# How a nanobody meets human RNA ligase 1

Human RNA ligase 1 (RLIG1) is an enzyme that joins RNA ends. The site considered here is a short helical stretch and its surrounding loops, which a nanobody approaches with its CDR2 and CDR3 loops. All structures and outcomes below are predictions from a structural model, plausible but untested by experiment.

Target sequence: MKRLGSVQRKMPCVFVTEVKEEPSSKREHQPFKVLATETVSHKALDADIYSAIPTEKVDGTCCYVTTYKDQPYLWARLDRKPNKQAEKRFKNFLHSKENPKEFFWNVEEDFKPAPECWIPAKETEQINGNPVPDENGHIPGWVPVEKNNKQYCWHSSVVNYEFEIALVLKHHPDDSGLLEISAVPLSDLLEQTLELIGTNINGNPYGLGSKKHPLHLLIPHGAFQIRNLPSLKHNDLVSWFEDCKEGKIEGIVWHCSDGCLIKVHRHHLGLCWPIPDTYMNSRPVIINMNLNKCDSAFDIKCLFNHFLKIDNQKFVRLKDIIFDV

Starting nanobody: EVQLVESGGGLVQPGGSLRLSCAASGFTFSRYTMGWFRQAPGQEREFVALINWNSGSMDYSDSARGRFTISRDNAKNTVYLQMNSLKPEDTGVYFCAAKLHQEWYAPSKYDYWGQGTQVTVSS

Folding the sequences together gives this model.
């Protein structure tokens, strides 16, 4: 039985990485790049990376489905970061290379109180009721996506809590070369993490929707397994990302048998992202909402209603979807 | 013995059409992604079109998109390239190629090659 992991924690790189003093396209203020070496990391070897399930790393924002107020709910990622004083203390510790002592967080002083209804990422270590920060000094966690919260309006657009459904992109069950957009019961997504993509997410690398008619979708993590990945060698992966159709993706996430998730990003290999011709947009998509039209009443402006109006239509590429408004 | 045999090339006027065929034998055709490549005089072999072994999904070079259509018939072990609105720039030798499963754009990644068929577009 193959196991797909949940994205609760930071994912280490499959290769040993080095910091180079070169311009970074990822951040304007950072004079450094983080680049993969040719060496497979100890974390990857300990997790038995060669037996892992490789999947597409989708470029969006992380979400989680779990219970809130006695019903399945979508939760948005919200990582707590140390205040400026604590961050400075931590950076000084890291730069003190000859320091044999461990760094200790005082979470109550080093962090703002958790936002209302915030929960820590699953299996976060607790000491005296306080979550333990990770290797980067962050406390990963989640906040519920409530209907009236304008901060999460794009997250809200892909769920309907009255009908307990979410808009999901996946492979068509009968044809792996065909994508399918459907409404999925939130209960079927319980305890899974997903990627939110679309018009207003991370610069819209997949070219979905328009400013006037935004389009957002959820993709369960691990939904797009890589079928024909080359060997785990630096040069073979670079060639694959650059020249293989299936390699036109942001990166790879390996789902290891112990539940560990390990990644590589195009940027780690010195490659550009975003790119114009993504694998996501190289396959046709069908709209199959699977809703009883007589039992469904949606606001005329909501995303679910827009998809119902084009139900059963097939598009050559995901970015070609146009609503009949 | 693996063989890929192209046919259907010839001389055509600008704006005309040709249909290339590539008959395959000696391997399990339904397991192979099929591609068309072309080589103009003095140029390197370049990608034209591919069609996935399983899904039948297709991709094209920028110069071919909208004008050329790749298709396959697994019952006949044959891949086709329908070329419409031909231009003098399309002149060259067209090669059929096969790759087990993977969809590559680089010619060096393909396992098997045909001998090619000449396409000449001139008035």
């Amino acid at each position: 039985m193959k196991r797909l992991g949940s994205v609760q924690r930071k994912m280490p790189c499959v290769f040993v990485t080095e910091v180079k003093e070169e311009p970074s396209s990822k951040r304007e203020h950072q004079p450094f790049k983080v680049l993969a070496t040719e060496t497979v990391s100890h974390k990857a070897l300990d997790a038995d990376i060669y037996s892992a399930i490789p999947t597409e790393k989708v470029d969006g924002t992380c979400c989680y489905v779990t219970t809130y107020k006695d019903q399945p709910y979508l939760w948005a990622r919200l990582d707590r970061k140390p205040n400026k004083q604590a961050e400075k203390r931590f950076k000084n510790f890291l730069h003190s290379k000859e320091n044999p002592k461990e760094f200790f967080w005082n979470v109550e002083e080093d962090f703002k109180p958790a936002p209302e209804c915030w929960i820590p990422a699953k299996e976060t270590e607790q000491i005296n009721g306080n979550p333990v920060p990770d290797e980067n000094g962050h406390i990963p966690g989640w906040v519920p996506v409530e209907k009236n919260n304008k901060q999460y309006c794009w997250h809200s657009s892909v769920v309907n809590y009255e009908f307990e459904i979410a808009l999901v992109l996946k492979h068509h069950p009968d044809d792996s070369g065909l994508l399918e957009i459907s409404a999925v019961p939130l209960s079927d997504l319980l305890e899974q993490t997903l990627e939110l993509i679309g018009t207003n997410i991370n610069g819209n690398p997949y070219g979905l929707g328009s400013k006037k008619h935004p389009l957002h979708l959820l993709i369960p993590h691990g939904a797009f397994q890589i079928r024909n990945l080359p060997s785990l060698k630096h040069n073979d992966l670079v060639s694959w990302f650059e020249d293989c159709k299936e390699g036109k993706i942001e990166g790879i996430v390996w789902h290891c048998s112990d539940g560990c998730l390990i990644k590589v990003h195009r940027h780690h290999l010195g490659l550009c992202w975003p790119i114009p011709d993504t694998y996501m947009n190289s396959r046709p998509v069908i709209i199959n909402m699977n809703l009883n039209k007589c039992d469904s009443a949606f606001d005329i402006k909501c995303l679910f209603n827009h998809f119902l109006k084009i139900d059963n239509q097939k598009f050559v590429r995901l970015k070609d979807i146009i609503f009949d408004v | 013995e693996v063989q890929l045999v192209e046919s259907g090339g010839g001389l055509v006027q600008p704006g005309g059409s040709l249909r290339l065929s590539c008959a395959a034998s000696g391997f399990t055709f339904s397991r192979y992604t099929m591609g068309w490549f072309r080589q103009a005089p003095g140029q390197e072999r370049e990608f034209v079109a591919l069609i996935n072994w399983n899904s039948g999904s297709m991709d094209y070079s920028d110069s071919a998109r909208g004008r050329f259509t790749i298709s396959r018939d697994n019952a006949k072990n044959t891949v086709y390239l329908q070329m419409n609105s031909l231009k003098p720039e399309d002149t060259g030798v067209y090669f059929c190629a096969a790759k087990l499963h993977q969809e590559w754009y680089a010619p060096s990644k393909y396992d098997y090659w045909g001998q090619g068929t000449q396409v000449t577009v001139s008035s």

Residues are numbered sequentially along each chain, not by an antibody scheme. Each candidate is made from, and compared with, the best design so far, called the parent.

At the start, the nanobody's Glu103, Trp104, Tyr105 and Ala106 lie against the target between Ser239 and Lys248. Its His101 and Gln102 meet target Asn228, while Ser57 in CDR2 reaches target Lys245.

## CDR2 and the target's Asn228 loop

The first candidate combines Asn54→Gln with Gln102→Asn and ranks lower. In the parent, Asn54 of CDR2 only grazes target Ser176 and Arg227, while Gln102 of CDR3 rests against Asn228 and hydrogen-bonds to its backbone. Both substitutions keep an amide but alter its reach. The candidate has no reliable pose, so neither can be singled out.

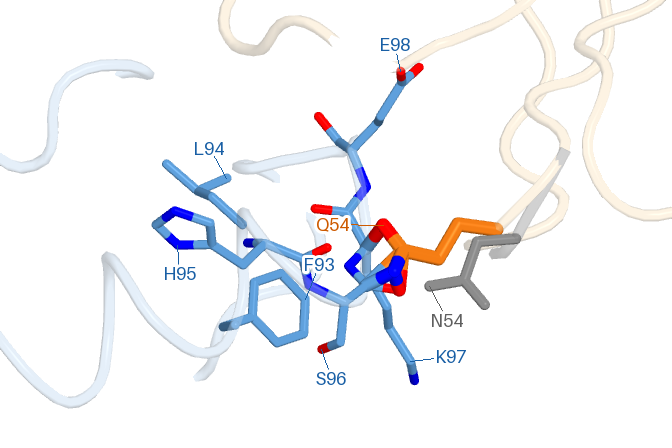
Asn54→Gln with the parent overlaid on the new pose, showing the old side chain in gray, the new in orange and target Phe93 through Glu98 in blue. These views use one predicted model apiece and draw its polar contacts as dashes; some don't hold up in repeat predictions, and the text doesn't count them.

Pairing Asn52→Gln with Ser57→Gly, both in CDR2, is predicted to impair binding. The parent's Asn52 hardly reaches target Arg227, but Ser57 hydrogen-bonds to Lys245. Glycine removes that hydroxyl and may loosen the loop, although the uncertain pose and the second substitution leave the cause open.

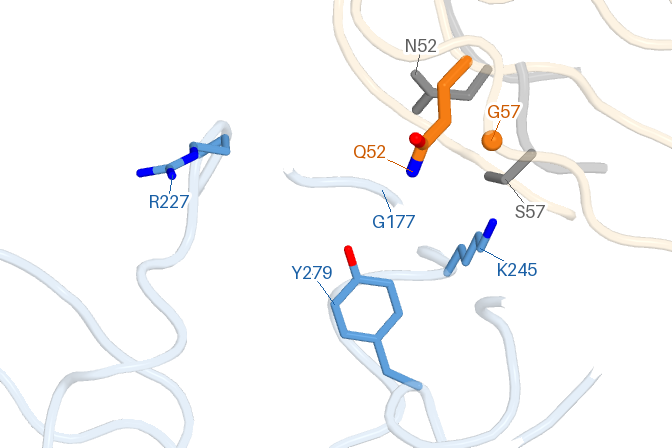
Asn52→Gln and Ser57→Gly with target Gly177, Arg227, Lys245 and Tyr279.

With Met58→Thr and Gln102→Met, the nanobody ranks higher and becomes the parent. Position 58 in CDR2 just brushes target Lys245 either way. Met102 gives up the hydrogen bond to Asn228 but spreads across Asn228, Leu229 and Pro230. A flexible, nonpolar chain plausibly suits this patch, though Thr58 may also contribute.

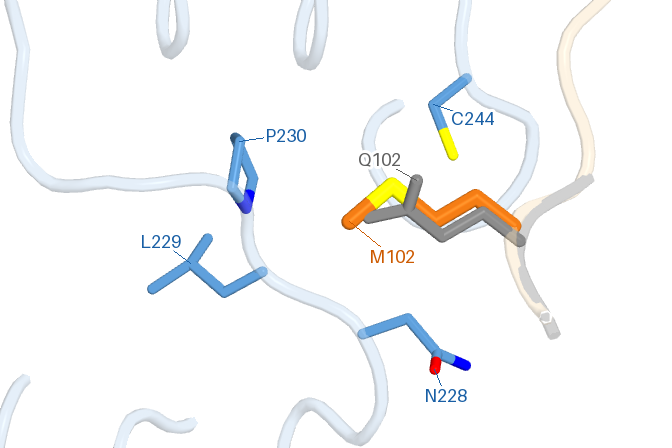
Gln102→Met with target Asn228, Leu229, Pro230 and Cys244.

## The flanks of CDR3

Lys109→Ala is predicted to bind far worse. The parent's Lys109 makes only glancing contact with target Ser239 and Asp243, yet trimming it to a methyl group leaves no dependable pose. Direct contacts do not explain so large a loss.

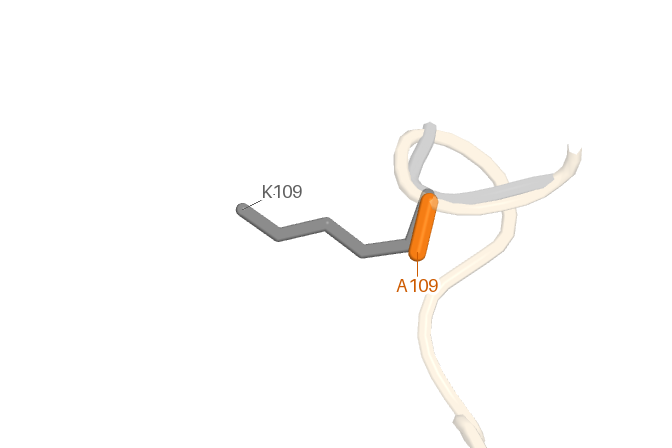
Lys109→Ala with the parent overlaid on the new pose and no target residue close enough to draw.

Lys109→Met also ranks far lower, and its placement is uncertain. Methionine keeps much of lysine's length without the charge. The positive charge may therefore matter, perhaps through attraction to target Asp243 or by supporting the shape of CDR3.

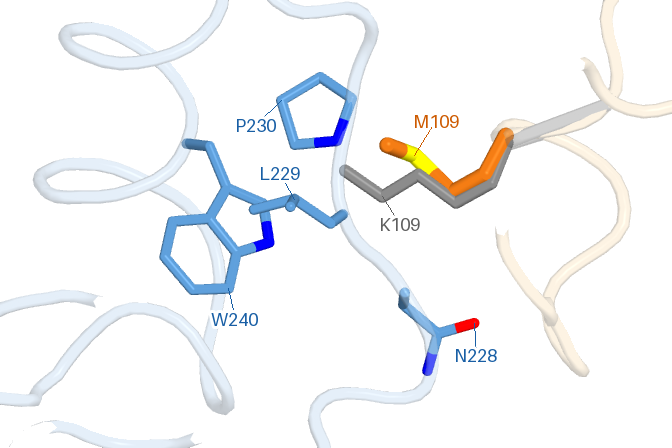
Lys109→Met in overlay, with target Asn228, Leu229, Pro230 and Trp240.

Met102→Leu is predicted to impair binding severely. Methionine lies along target Asn228 to Pro230, whereas the leucine candidate finds no convincing pose. Both are hydrophobic, so the likely difference is shape: branched leucine may not fit where a slender chain does. Met102 stays.

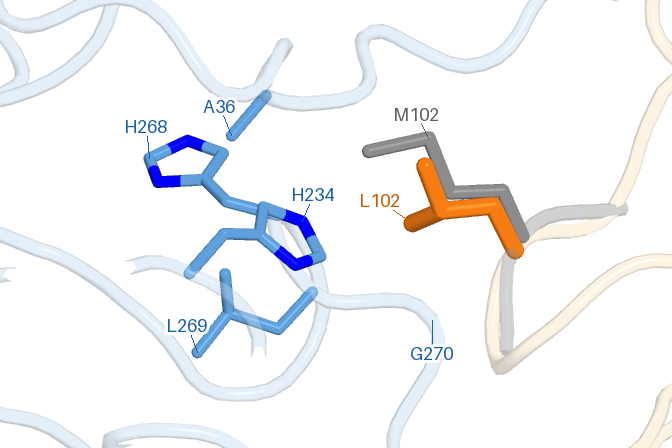
Met102→Leu in overlay, with target Ala36, His234, His268, Leu269 and Gly270.

## Around target Lys245 and Asp243

Ser57→Asn ranks far higher and is carried forward. Serine's hydrogen bond to target Lys245 gives way to one between asparagine and the backbone of Gly177. The longer amide may help by tying CDR2 to a separate target loop, through a partner less mobile than a lysine side chain.

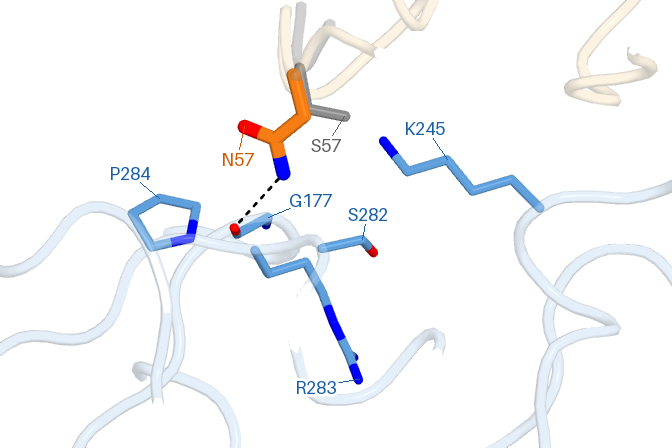
Ser57→Asn with target Gly177, Lys245, Ser282, Arg283 and Pro284.

On this new parent, Lys109→Gln is predicted to bind much worse. Lysine still only skims target Ser239 and Asp243, and the glutamine candidate cannot be placed with confidence. A polar but neutral replacement thus shares the fate of alanine and methionine, which strengthens the case for charge.

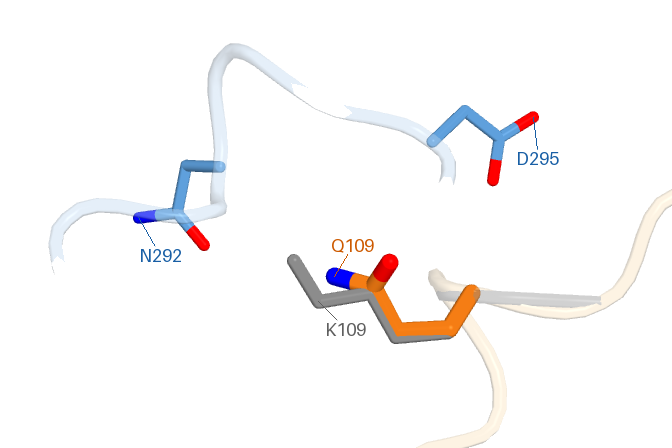
Lys109→Gln in overlay, with target Asn292 and Asp295.

## The aromatic pair in CDR3

The candidate carrying Asn54→Tyr and Trp104→Val ranks far lower. In the current parent, Asn54 hydrogen-bonds to target Ser176, and Trp104 covers Ser239, Trp240, Asp243 and Cys244. Valine cannot match that broad ring, and tyrosine may crowd CDR2. With no trustworthy pose, either or both could be responsible.

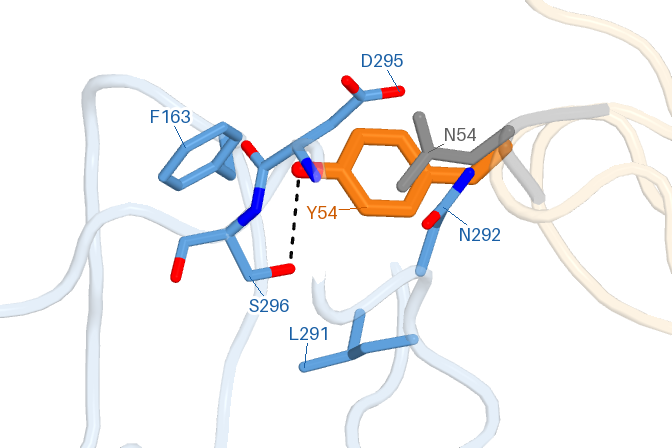
Asn54→Tyr in overlay, with target Phe163, Leu291, Asn292, Asp295 and Ser296.

Tyr105→Asn alone is predicted to impair binding sharply. The parent's tyrosine presses against target Asp243, Lys245 and Lys248, while its backbone hydrogen-bonds to Asp243. Asparagine has the same backbone groups, yet no reliable pose emerges, suggesting that the ring's packing helps hold this segment in place.

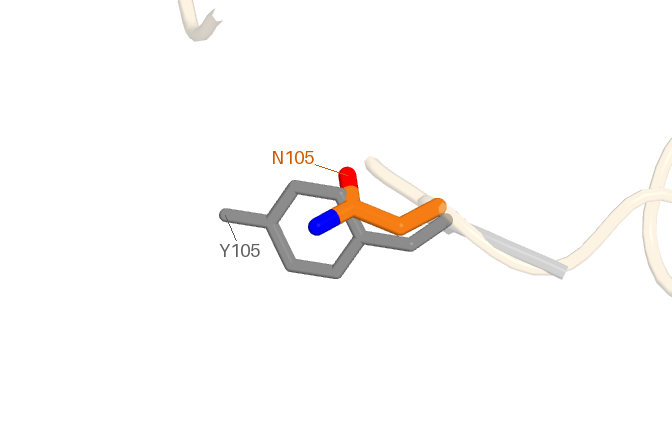
Tyr105→Asn in overlay, with no target residue near enough to show.

## Target Arg227 and the helical stretch

Together, Asn54→Asp and Ala106→Thr are predicted to improve binding, and both enter the parent. Asp54 trades the hydrogen bond to target Ser176 for a salt bridge with Arg227. In CDR3, Thr106 hydrogen-bonds to Asp243, which alanine did through its backbone. Neighboring Tyr105 gains contact with Cys244 and loses a hydrogen bond to Asp243, but keeps their backbone-to-backbone link. Charge pairing is an appealing explanation, though neither substitution is tested alone.

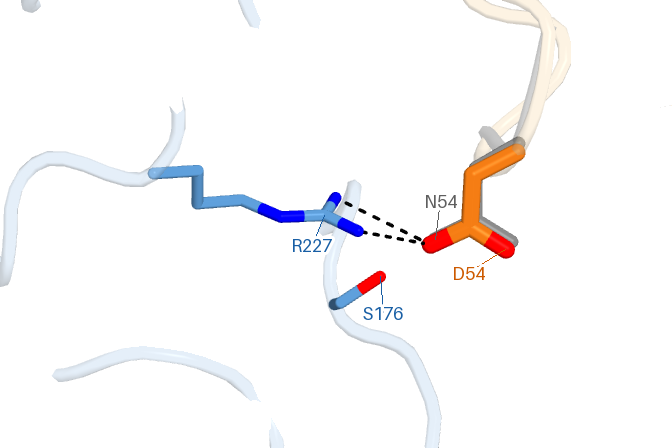
Asn54→Asp with target Ser176 and Arg227.

Asp54→Tyr with Tyr105→Glu ranks far lower. The salt bridge to Arg227 and the aromatic packing around Asp243 both disappear, and the nanobody adopts a different pose. Tyr54 now lies against target Val16, Thr37 and Thr39, hydrogen-bonding to Thr39. Glu105 forms a salt bridge with target Lys91 but sits near the like-charged Glu87. These new contacts apparently do not make up for the old.

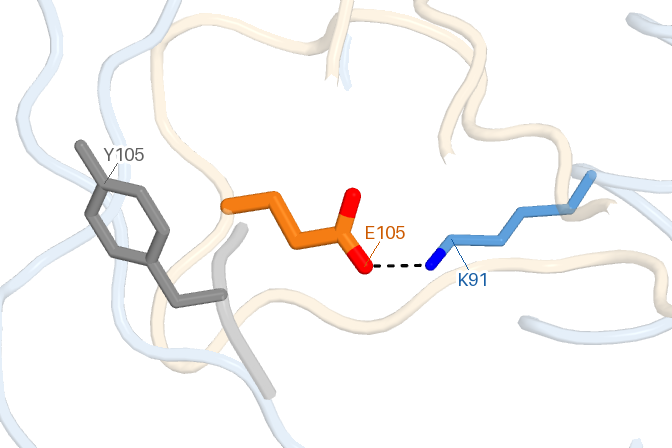
Tyr105→Glu in overlay, with target Lys91.

By itself, Asp54→Phe is predicted to bind far worse, with no well-defined pose. Phenylalanine cannot form the salt bridge to target Arg227, and its bulky ring probably fits poorly in this polar spot.

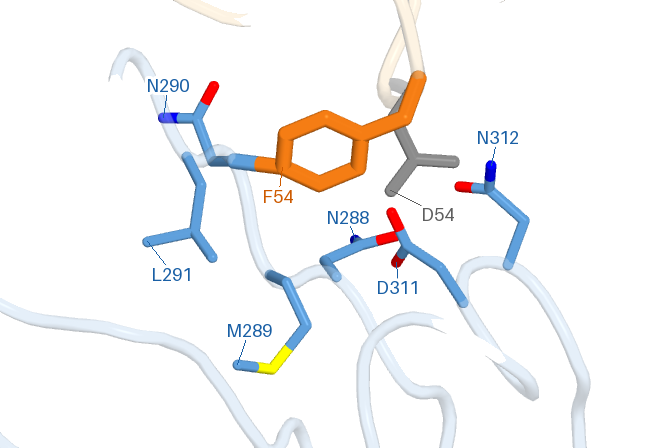
Asp54→Phe in overlay, with target Asn288 through Leu291, Asp311 and Asn312.

Combining Glu103→Tyr with Trp104→Gln gives a candidate that ranks much lower. The parent's Glu103 holds target Lys245 through packing, a backbone hydrogen bond and a salt bridge. Tyrosine removes the charge, while glutamine removes the ring that covers the helix. The pose is uncertain, and the effects cannot be separated.

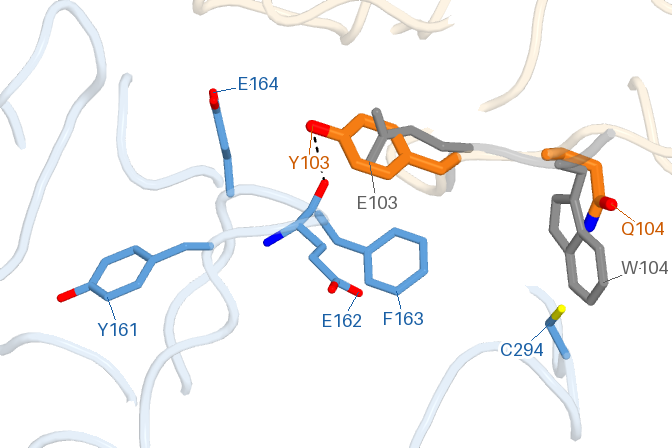
Glu103→Tyr and Trp104→Gln in overlay, with target Tyr161 through Glu164 and Cys294.

## The whole interface

The best design carries Asn54→Asp, Ser57→Asn, Met58→Thr, Gln102→Met and Ala106→Thr. It ranks far higher than the start, and its interface is predicted with moderate confidence.

Its sequence is: EVQLVESGGGLVQPGGSLRLSCAASGFTFSRYTMGWFRQAPGQEREFVALINWDSGNTDYSDSARGRFTISRDNAKNTVYLQMNSLKPEDTGVYFCAAKLHMEWYTPSKYDYWGQGTQVTVSS

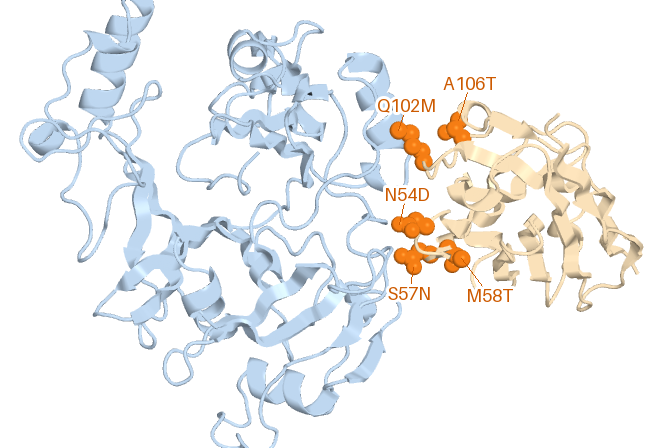
The final complex, with the target pale blue, the nanobody pale orange and side chains that differ from the start as orange spheres.

The predictions favor a CDR3 that lays Trp104 and Tyr105 against the target's helical stretch, with acidic Glu103 beside Lys245 and a hydrogen bond from position 106 to Asp243. Of these binder positions, only 105 is tested alone. On either side, they favor flexible methionine at 102, against target Asn228 to Pro230, and lysine at 109 despite its sparse contacts.

In CDR2, the clearest predicted gain is asparagine at 57, reaching the backbone of target Gly177. Position 54 appears to suit a small polar residue, with aspartate able to pair with Arg227. Framework Asp62 sits near the like-charged target Asp277, a possible liability that remains untested.

The predictions argue against aromatic rings at 54, leucine at 102, replacing the rings at 104 and 105 with smaller side chains, and removing the positive charge at 109.